# Side-chain swaps in a nanobody against a DUF6673 protein

The target is a DUF6673 domain-containing protein from *Thomasclavelia ramosa*.

Target sequence: MSLEELKKLYDIDFEDIDFLERYYNAYTKFNNRIKSIKKDGNVIEKLKKTCEYYRKFFDEIFGNGASNKLFGNKNNIRLLEETLMTLIQENERTNERMASRRMKVQPKNRAQRRNQK

Starting nanobody, numbered sequentially along the chain: QVQLVESGGGLVQPGGSLRLSCAASGFTIRNYAMSWVRQAPGEGFEWVSSILLSGVILDGDSAKGRFTTSRDDAKNTLYLQMSNLQPEDTGVYYCATGLTLNLNERPDSWGQGTQVTVSS

Co-folded model of the target and the binder:
């Protein structure tokens, strides 16, 4: 699911501290749940558990019922993982934008950048 | 530009081992599901294994008990450690982005492949 599609349904703002807190708390719980999946388990059982944990992750970020609103009753692992990738990439882009703005406000290192040419 | 480059193939005797590598550039493999597939001469593609974005590893019947999939995030590289190789493992091995459990559709990105030949 694209960022544009997600933003039609939910407020996504990695500069909002409340949103950021929900995101990292949910991500921590998600990683712990994933670690509990048996490594030598059946492929279908692993996929079902992974889908379940993705749905909990989105519900924890966007609120109860969010995974049903986003994905319906379908457990399409490709769609679930693409949607997580969209959030990760937006967080990374936000961090890069914030770092770039700080460099523009503090130009005292411009001489060092010229020496790298 | 997204690029995948497989390497580490070669000629081995039955029972031998190889480690295949897939070096990625233009994207970060940790943020994607990644798969190994293979193609024997004159045959269709066979799914070998996948690693999900979450880190969960899925093994096909051919990989179970013999092959180990891993990734090194620092090197941006996917690995397939193959052991106890047999003649039926002969083929071209590809890495791909995404899950390839349904091989009726080609993945969005494939490498060029690396040849594995198991022969006495």
């Amino acid at each position: 699911m694209s960022l544009e599609e997600l933003k039609k349904l939910y407020d996504i703002d990695f500069e909002d501290i409340d949103f950021l807190e929900r995101y990292y708390n949910a991500y921590t719980k998600f990683n712990n749940r994933i670690k509990s999946i048996k490594k030598d388990g059946n492929v279908i059982e692993k996929l079902k558990k992974t889908c379940e944990y993705y749905r909990k992750f989105f519900d924890e970020i966007f609120g109860n019922g969010a995974s049903n609103k986003l994905f319906g009753n379908k457990n399409n692992i490709r769609l679930l993982e693409e949607t997580l990738m969209t959030l990760i990439q937006e967080n990374e882009r936000t961090n890069e934008r914030m770092a770039s703005r700080r460099m523009k406000v503090q130009p005292k290192n411009r001489a060092q950048r010229r020496n790298q040419k | 530009q997204v690029q995948l480059v497989e390497s580490g193939g070669g000629l081995v005797q039955p029972g031998g081992s190889l480690r295949l590598s897939c070096a990625a550039s233009g994207f970060t493999i940790r943020n994607y599901a990644m798969s190994w597939v293979r193609q024997a001469p004159g045959e269709g593609f066979e799914w070998v294994s996948s690693i999900l974005l979450s880190g969960v590893i899925l093994d096909g019947d051919s990989a179970k008990g013999r092959f180990t999939t891993s990734r090194d995030d620092a090197k941006n590289t996917l690995y397939l450690q193959m052991s106890n190789l047999q003649p039926e493992d002969t083929g071209v091995y590809y890495c791909a982005t995404g899950l390839t459990l349904n091989l009726n559709e080609r993945p969005d990105s494939w490498g060029q492949g690396t040849q594995v030949t198991v022969s006495s």

All structures and binding effects described here come from computation, not experiment.

## S54F + L58V

This candidate, with both swaps in the nanobody's CDR2, ranks better than the starting design. S54 lies against target F30 and I34. The larger F54 keeps target F30, gives up I34 and reaches Y54, L84, M85 and I88, a greasy patch well suited to an aromatic ring. V58 meets the same target V43, K46 and L47 as the leucine it replaces.

Elsewhere, binder R30 gains a salt bridge to target E92, while binder Y32 loses target M85 and binder L52 loosens from target T50 and E81. The ring is a plausible source of the gain, though the swaps are not separated. This candidate becomes the parent.

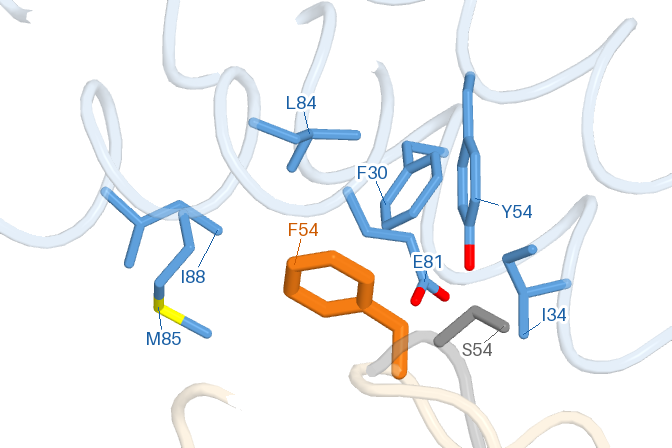
S54F among target F30, I34, Y54, E81, L84, M85 and I88, with the old side chain gray, the new one orange and target residues blue. Dashes in these pictures mark polar contacts in a single prediction; the description keeps to bonds found in a majority of the models.

## N31D + V58A

The pair ranks far worse than the parent and is dropped. In the parent, N31 of CDR1 hydrogen-bonds to target Q89, and V58 rests against target V43, K46 and L47. Aspartate removes the amide's donor group and alanine shrinks a hydrophobic contact. Either could matter, but the candidate has no reliable bound model to inspect.

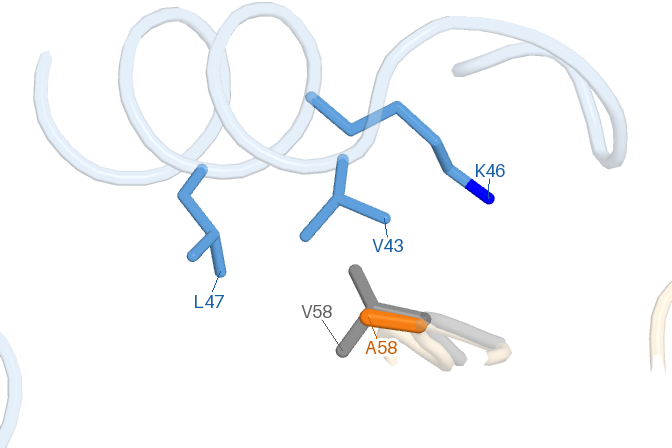
V58A overlaid on the parent's pose, beside target V43, K46 and L47.

## F54N

On its own, this swap is predicted to impair binding severely, and F54 stays. The nanobody can no longer be placed with confidence. A small polar amide probably cannot replace the ring's cover of target F30, Y54, L84, M85 and I88, which points to binder position 54 as an anchor.

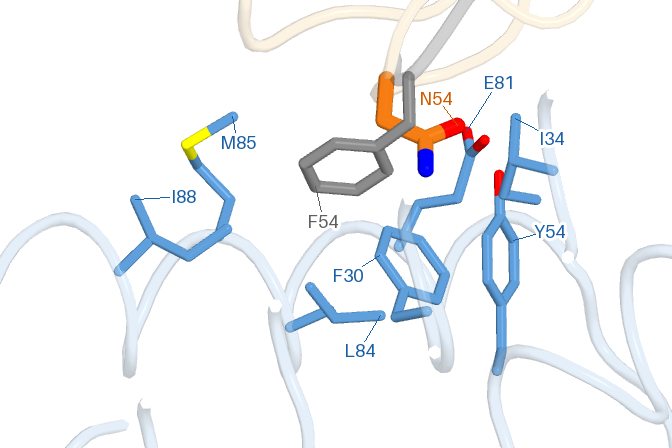
F54N on the parent's pose, with target F30, I34, Y54, E81, L84, M85 and I88.

## L52H + V58I

These CDR2 swaps rank far worse and are discarded. Binder L52 only grazes target L47, T50, Y54, I77 and E81, but those largely nonpolar surroundings may not accept a rigid, polar histidine. Isoleucine adds bulk where V58 meets target V43, K46 and L47. With the pose uncertain, neither explanation can be checked.

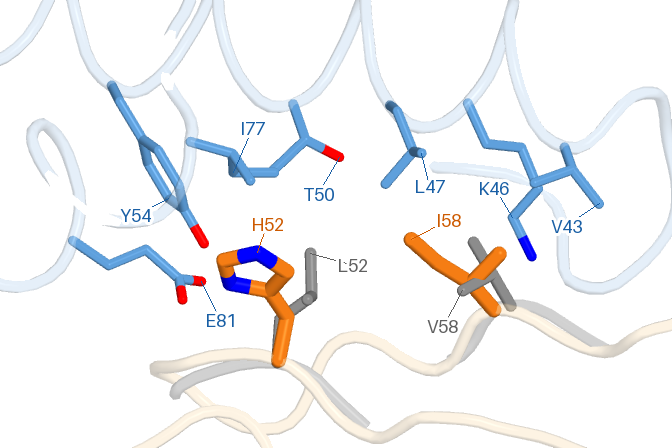
L52H + V58I laid onto the parent's pose, near target V43, K46, L47, T50, Y54, I77 and E81.

## N31H + L101D

A large loss of binding is predicted, so the parent stands. Histidine changes the shape of the binder side chain that hydrogen-bonds to target Q89. In CDR3, L101 brushes target V43 and L47, and an aspartate there could pay a price for shedding water beside nonpolar groups. No dependable complex emerges to tell these effects apart.

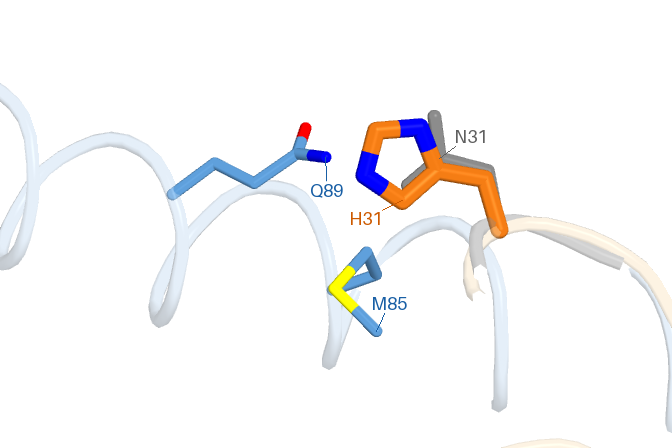
N31H on the parent's pose, next to target M85 and Q89.

## R30S

Serine at this CDR1 position ranks worse, and the arginine is kept. Binder R30 lies along target M85 and forms a salt bridge with target E92, whereas S30 only skims M85. The loss of both reach and positive charge is a likely explanation.

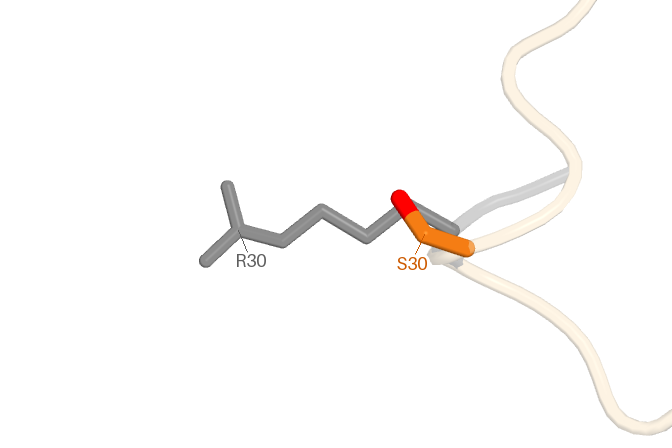
R30S with the parent laid onto the new pose, where no target residue is near enough to draw.

## R30N + N31S

Together these CDR1 swaps are predicted to impair binding, and neither is kept. Binder N30 lacks the salt bridge to target E92 and is left with a marginal touch on M85. Binder S31 loses the hydrogen bond to target Q89 and finds no lasting replacement. Both side chains seem too short for their former partners.

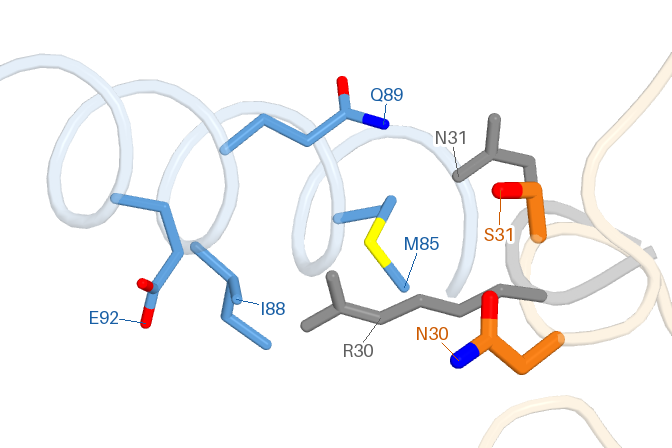
R30N + N31S facing target M85, I88, Q89 and E92.

## L52K + L99G

This candidate ranks far below the parent and is set aside, with no trustworthy pose. Lysine brings a charge to the spot where binder L52 lightly meets target L47, T50, Y54, I77 and E81. Glycine removes the CDR3 side chain that leans on target L47 and may make the loop floppier. Both plausibly weaken the hydrophobic fit.

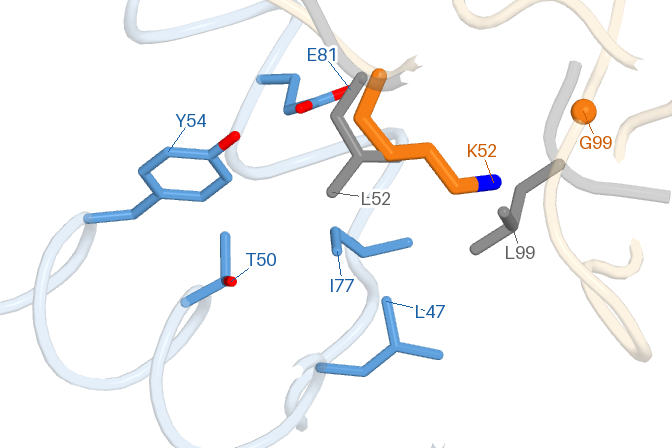
L52K + L99G overlaid on the parent's pose, with target L47, T50, Y54, I77 and E81.

## N31E + L53V

Binding is predicted to improve, and the pair becomes the new parent. E31 in CDR1 hydrogen-bonds to target Q89, as N31 does. V53 in CDR2 keeps the leucine's backbone hydrogen bond to target E81 and its contacts with E81 and M85. Since the partners are unchanged, the contacts do not explain the gain, and neither swap can be credited alone.

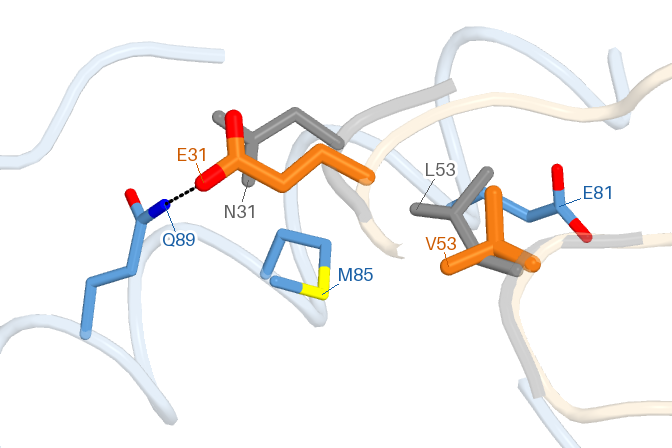
L53V + N31E alongside target E81, M85 and Q89.

## V58I

Tried alone, this swap ranks worse, so V58 remains. Binder I58 still meets target V43 and L47 but loses K46. The starting leucine reaches K46 with a side chain of the same size, so the trouble may lie in isoleucine's shape more than its bulk.

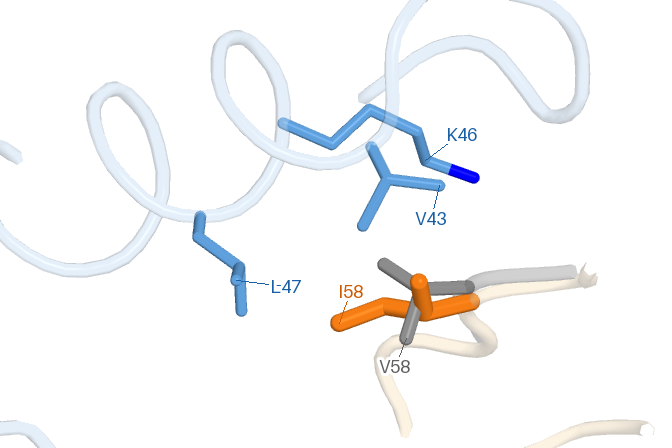
V58I against target V43, K46 and L47.

## R30Y + F54D

The prediction is for much poorer binding, and both swaps are dropped. In this parent, binder R30 just brushes target M85 and no longer shows the E92 salt bridge, so tyrosine displaces little. Aspartate at binder position 54 puts a charge where the ring covers target F30, Y54, L84, M85 and I88. The pose becomes unreliable, as with F54N, making F54D the likelier cause.

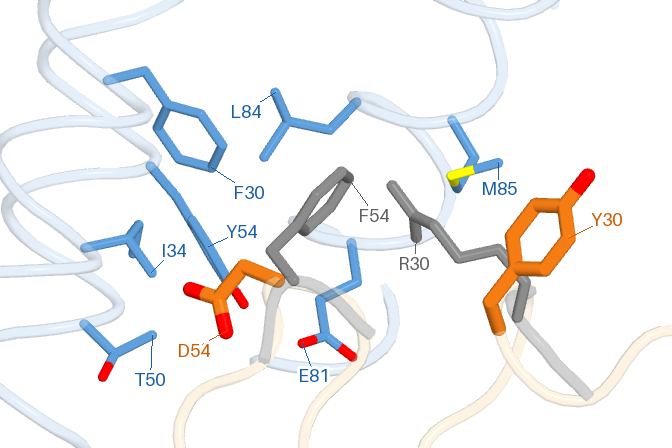
F54D + R30Y on the parent's pose, with target F30, I34, T50, Y54, E81, L84 and M85.

## R30I + G98Y

The candidate ranks far worse and is not kept. Isoleucine replaces a binder arginine that has only slight contact with target M85. G98 in CDR3 sits at the edge of target R78, where a tyrosine could crowd the interface or restrict the loop's backbone. This remains conjecture, since the complex is not confidently modelled.

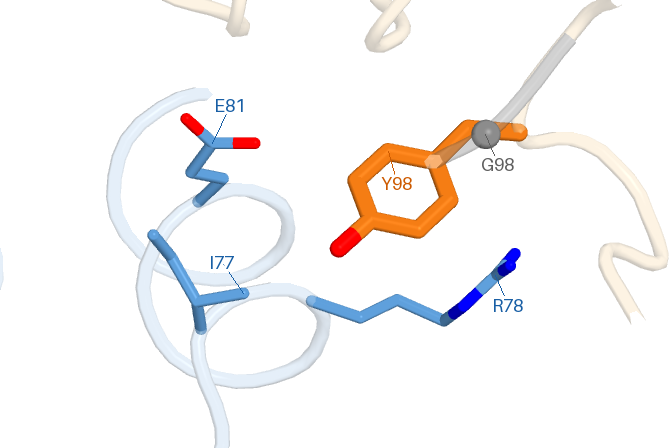
G98Y laid onto the parent's pose, near target I77, R78 and E81.

## E31Y + L99W

These aromatic swaps rank far worse, leaving the parent in place. Binder Y31 trades the hydrogen bond to target Q89 for one to E92 and lies against M85 and Q89. Binder W99 keeps target L47 and adds I77. The contacts look richer and so do not account for the drop; touching more of the target need not mean fitting it better.

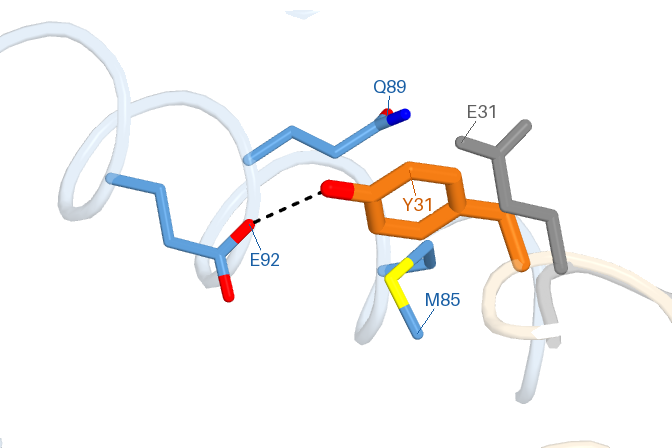
E31Y beside target M85, Q89 and E92.

## R30H + I57Q

This pair is predicted to impair binding and is discarded. Binder H30 loses even the arginine's faint contact with target M85. In CDR2, Q57 preserves the backbone hydrogen bond that I57 makes to target K46. So little changes at the interface that the cause is unclear.

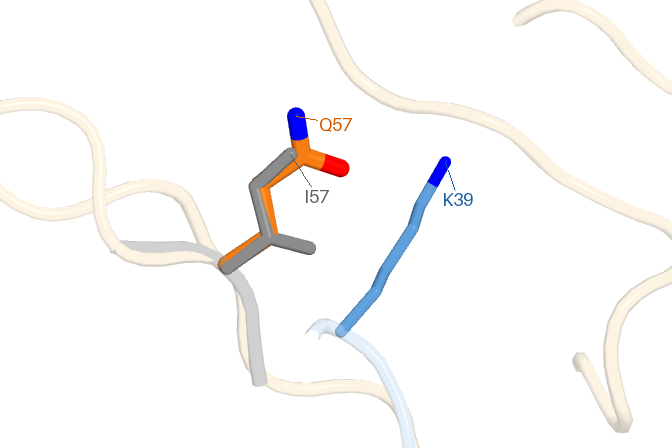
I57Q near target K39.

## V56I + V58F

Enlarging both CDR2 valines gives a candidate that ranks far worse, and the parent is retained. Binder V56 rests on target I34, and binder V58 on target V43, K46 and L47. The replacements remain hydrophobic, so crowding is a reasonable guess, though the predicted pose is too uncertain to show it.

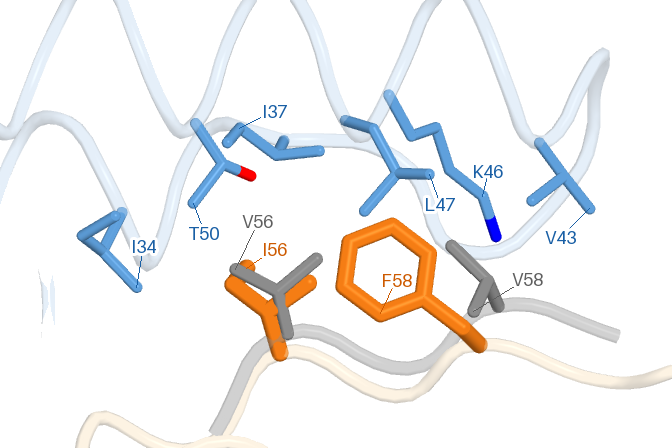
V58F + V56I with target I34, I37, V43, K46, L47 and T50.

## V56L + I57P

Predicted binding is strongly impaired, and neither swap carries forward. Leucine changes the branching of the binder side chain against target I34. Proline restricts the binder backbone just where I57 hydrogen-bonds to target K46. Either may distort CDR2, and no convincing bound arrangement is found.

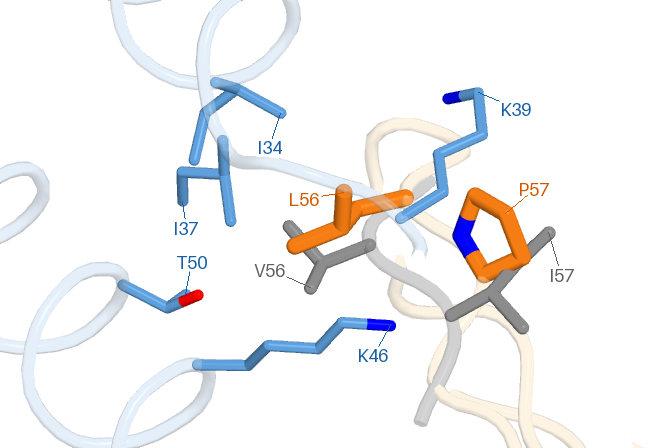
V56L + I57P near target I34, I37, K39, K46 and T50.

## T100L

This single CDR3 swap ranks better and becomes the parent. Neither threonine nor leucine keeps a persistent contact with the target, so direct contacts offer no explanation. Leucine may influence the loop's shape, and with it the placement of binder L99 and L101 on either side.

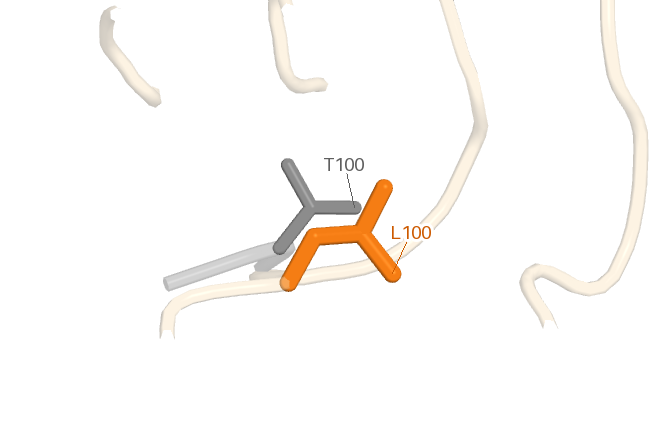
T100L, with no target residue close enough to be drawn.

## E31Q + V56Y

A far worse ranking rules this pair out. Glutamine at binder position 31 could in principle still hydrogen-bond to target Q89, while tyrosine is much larger than the binder valine that sits on target I34. Crowding at position 56 would fit the other candidates that enlarge it, but each carries a second swap, and this one also lacks a reliable pose.

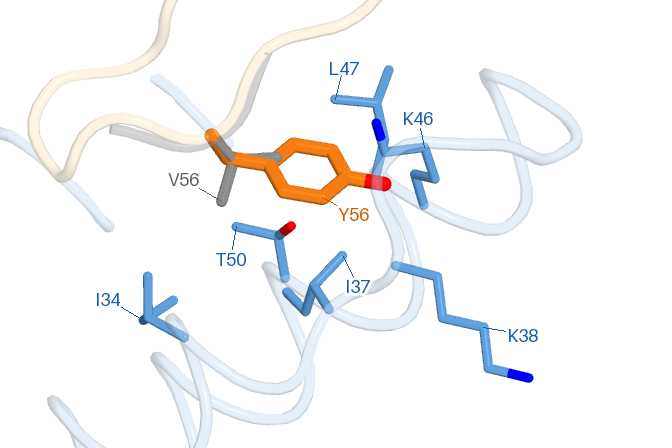
V56Y on the parent's pose, with target I34, I37, K38, K46, L47 and T50.

## I57D

The swap ranks about level with the parent and is not adopted. Binder D57 keeps the backbone hydrogen bond to target K46 and adds a salt bridge to K39. Binder R30 settles against target M85, and binder L52 against target L47 and T50. Meanwhile binder V53 loses target M85, and binder L99 loses target L47. These shifts may cancel, and an exposed salt bridge often adds little because water competes for both charges.

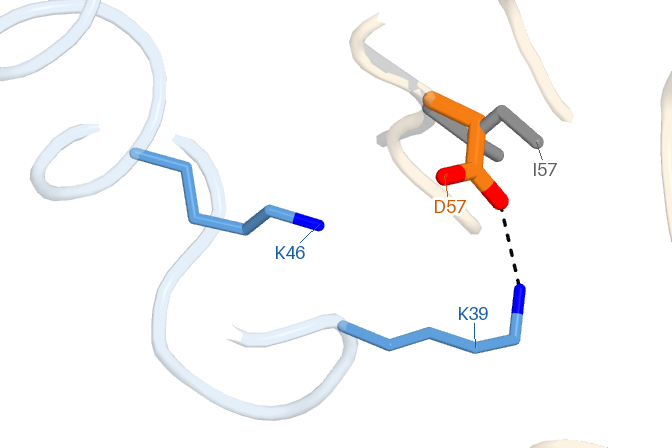
I57D beside target K39 and K46.

## The resulting design

The best design carries N31E, L53V, S54F, L58V and T100L. It ranks far better than the start, and its interface is predicted with confidence.

Final sequence: QVQLVESGGGLVQPGGSLRLSCAASGFTIREYAMSWVRQAPGEGFEWVSSILVFGVIVDGDSAKGRFTTSRDDAKNTLYLQMSNLQPEDTGVYYCATGLLLNLNERPDSWGQGTQVTVSS

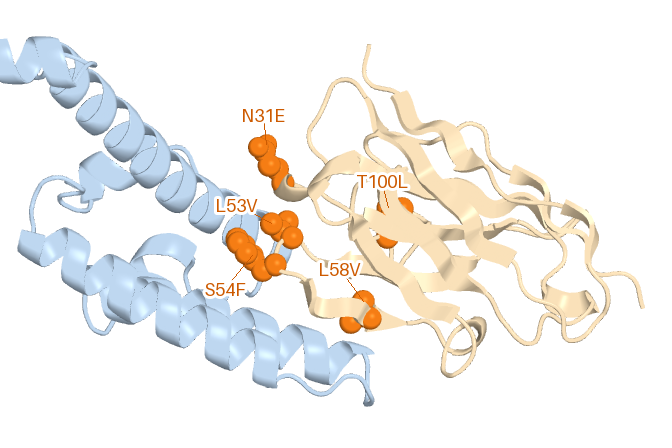
The final complex, with the target pale blue, the nanobody pale orange and the side chains that differ from the start as orange spheres.

## What this target wants from a binder

The predictions favor a mostly hydrophobic CDR2 laid against the target's helices. Its clearest anchor is binder F54, whose ring covers target F30, Y54, L84, M85 and I88. Around it they favor modest aliphatic side chains: binder L52 on target I77, V53 on E81 and M85, V56 on I34, and V58 on V43, K46 and L47. Framework W47 and CDR3 L101 add cover on target V43, and binder L99 on target L47. Leucine at binder position 100 helps without a lasting contact.

Polar links complete the modelled interface. The backbones of binder residues 53 and 57 hydrogen-bond to target E81 and K46, respectively, and position 57 tolerates aspartate as well as isoleucine. Binder E31 hydrogen-bonds to target Q89, and binder D108 forms a salt bridge with target R78. Arginine is preferred to serine at binder position 30, although its salt bridge does not persist in the final design.

The predictions argue most directly against asparagine at binder position 54 and isoleucine at 58. With less certainty, because the swaps come in pairs, they also disfavor charged or polar groups at 52 and 101, aspartate at 54, extra bulk at 56 and 98, proline at 57, alanine or phenylalanine at 58, and glycine or tryptophan at 99.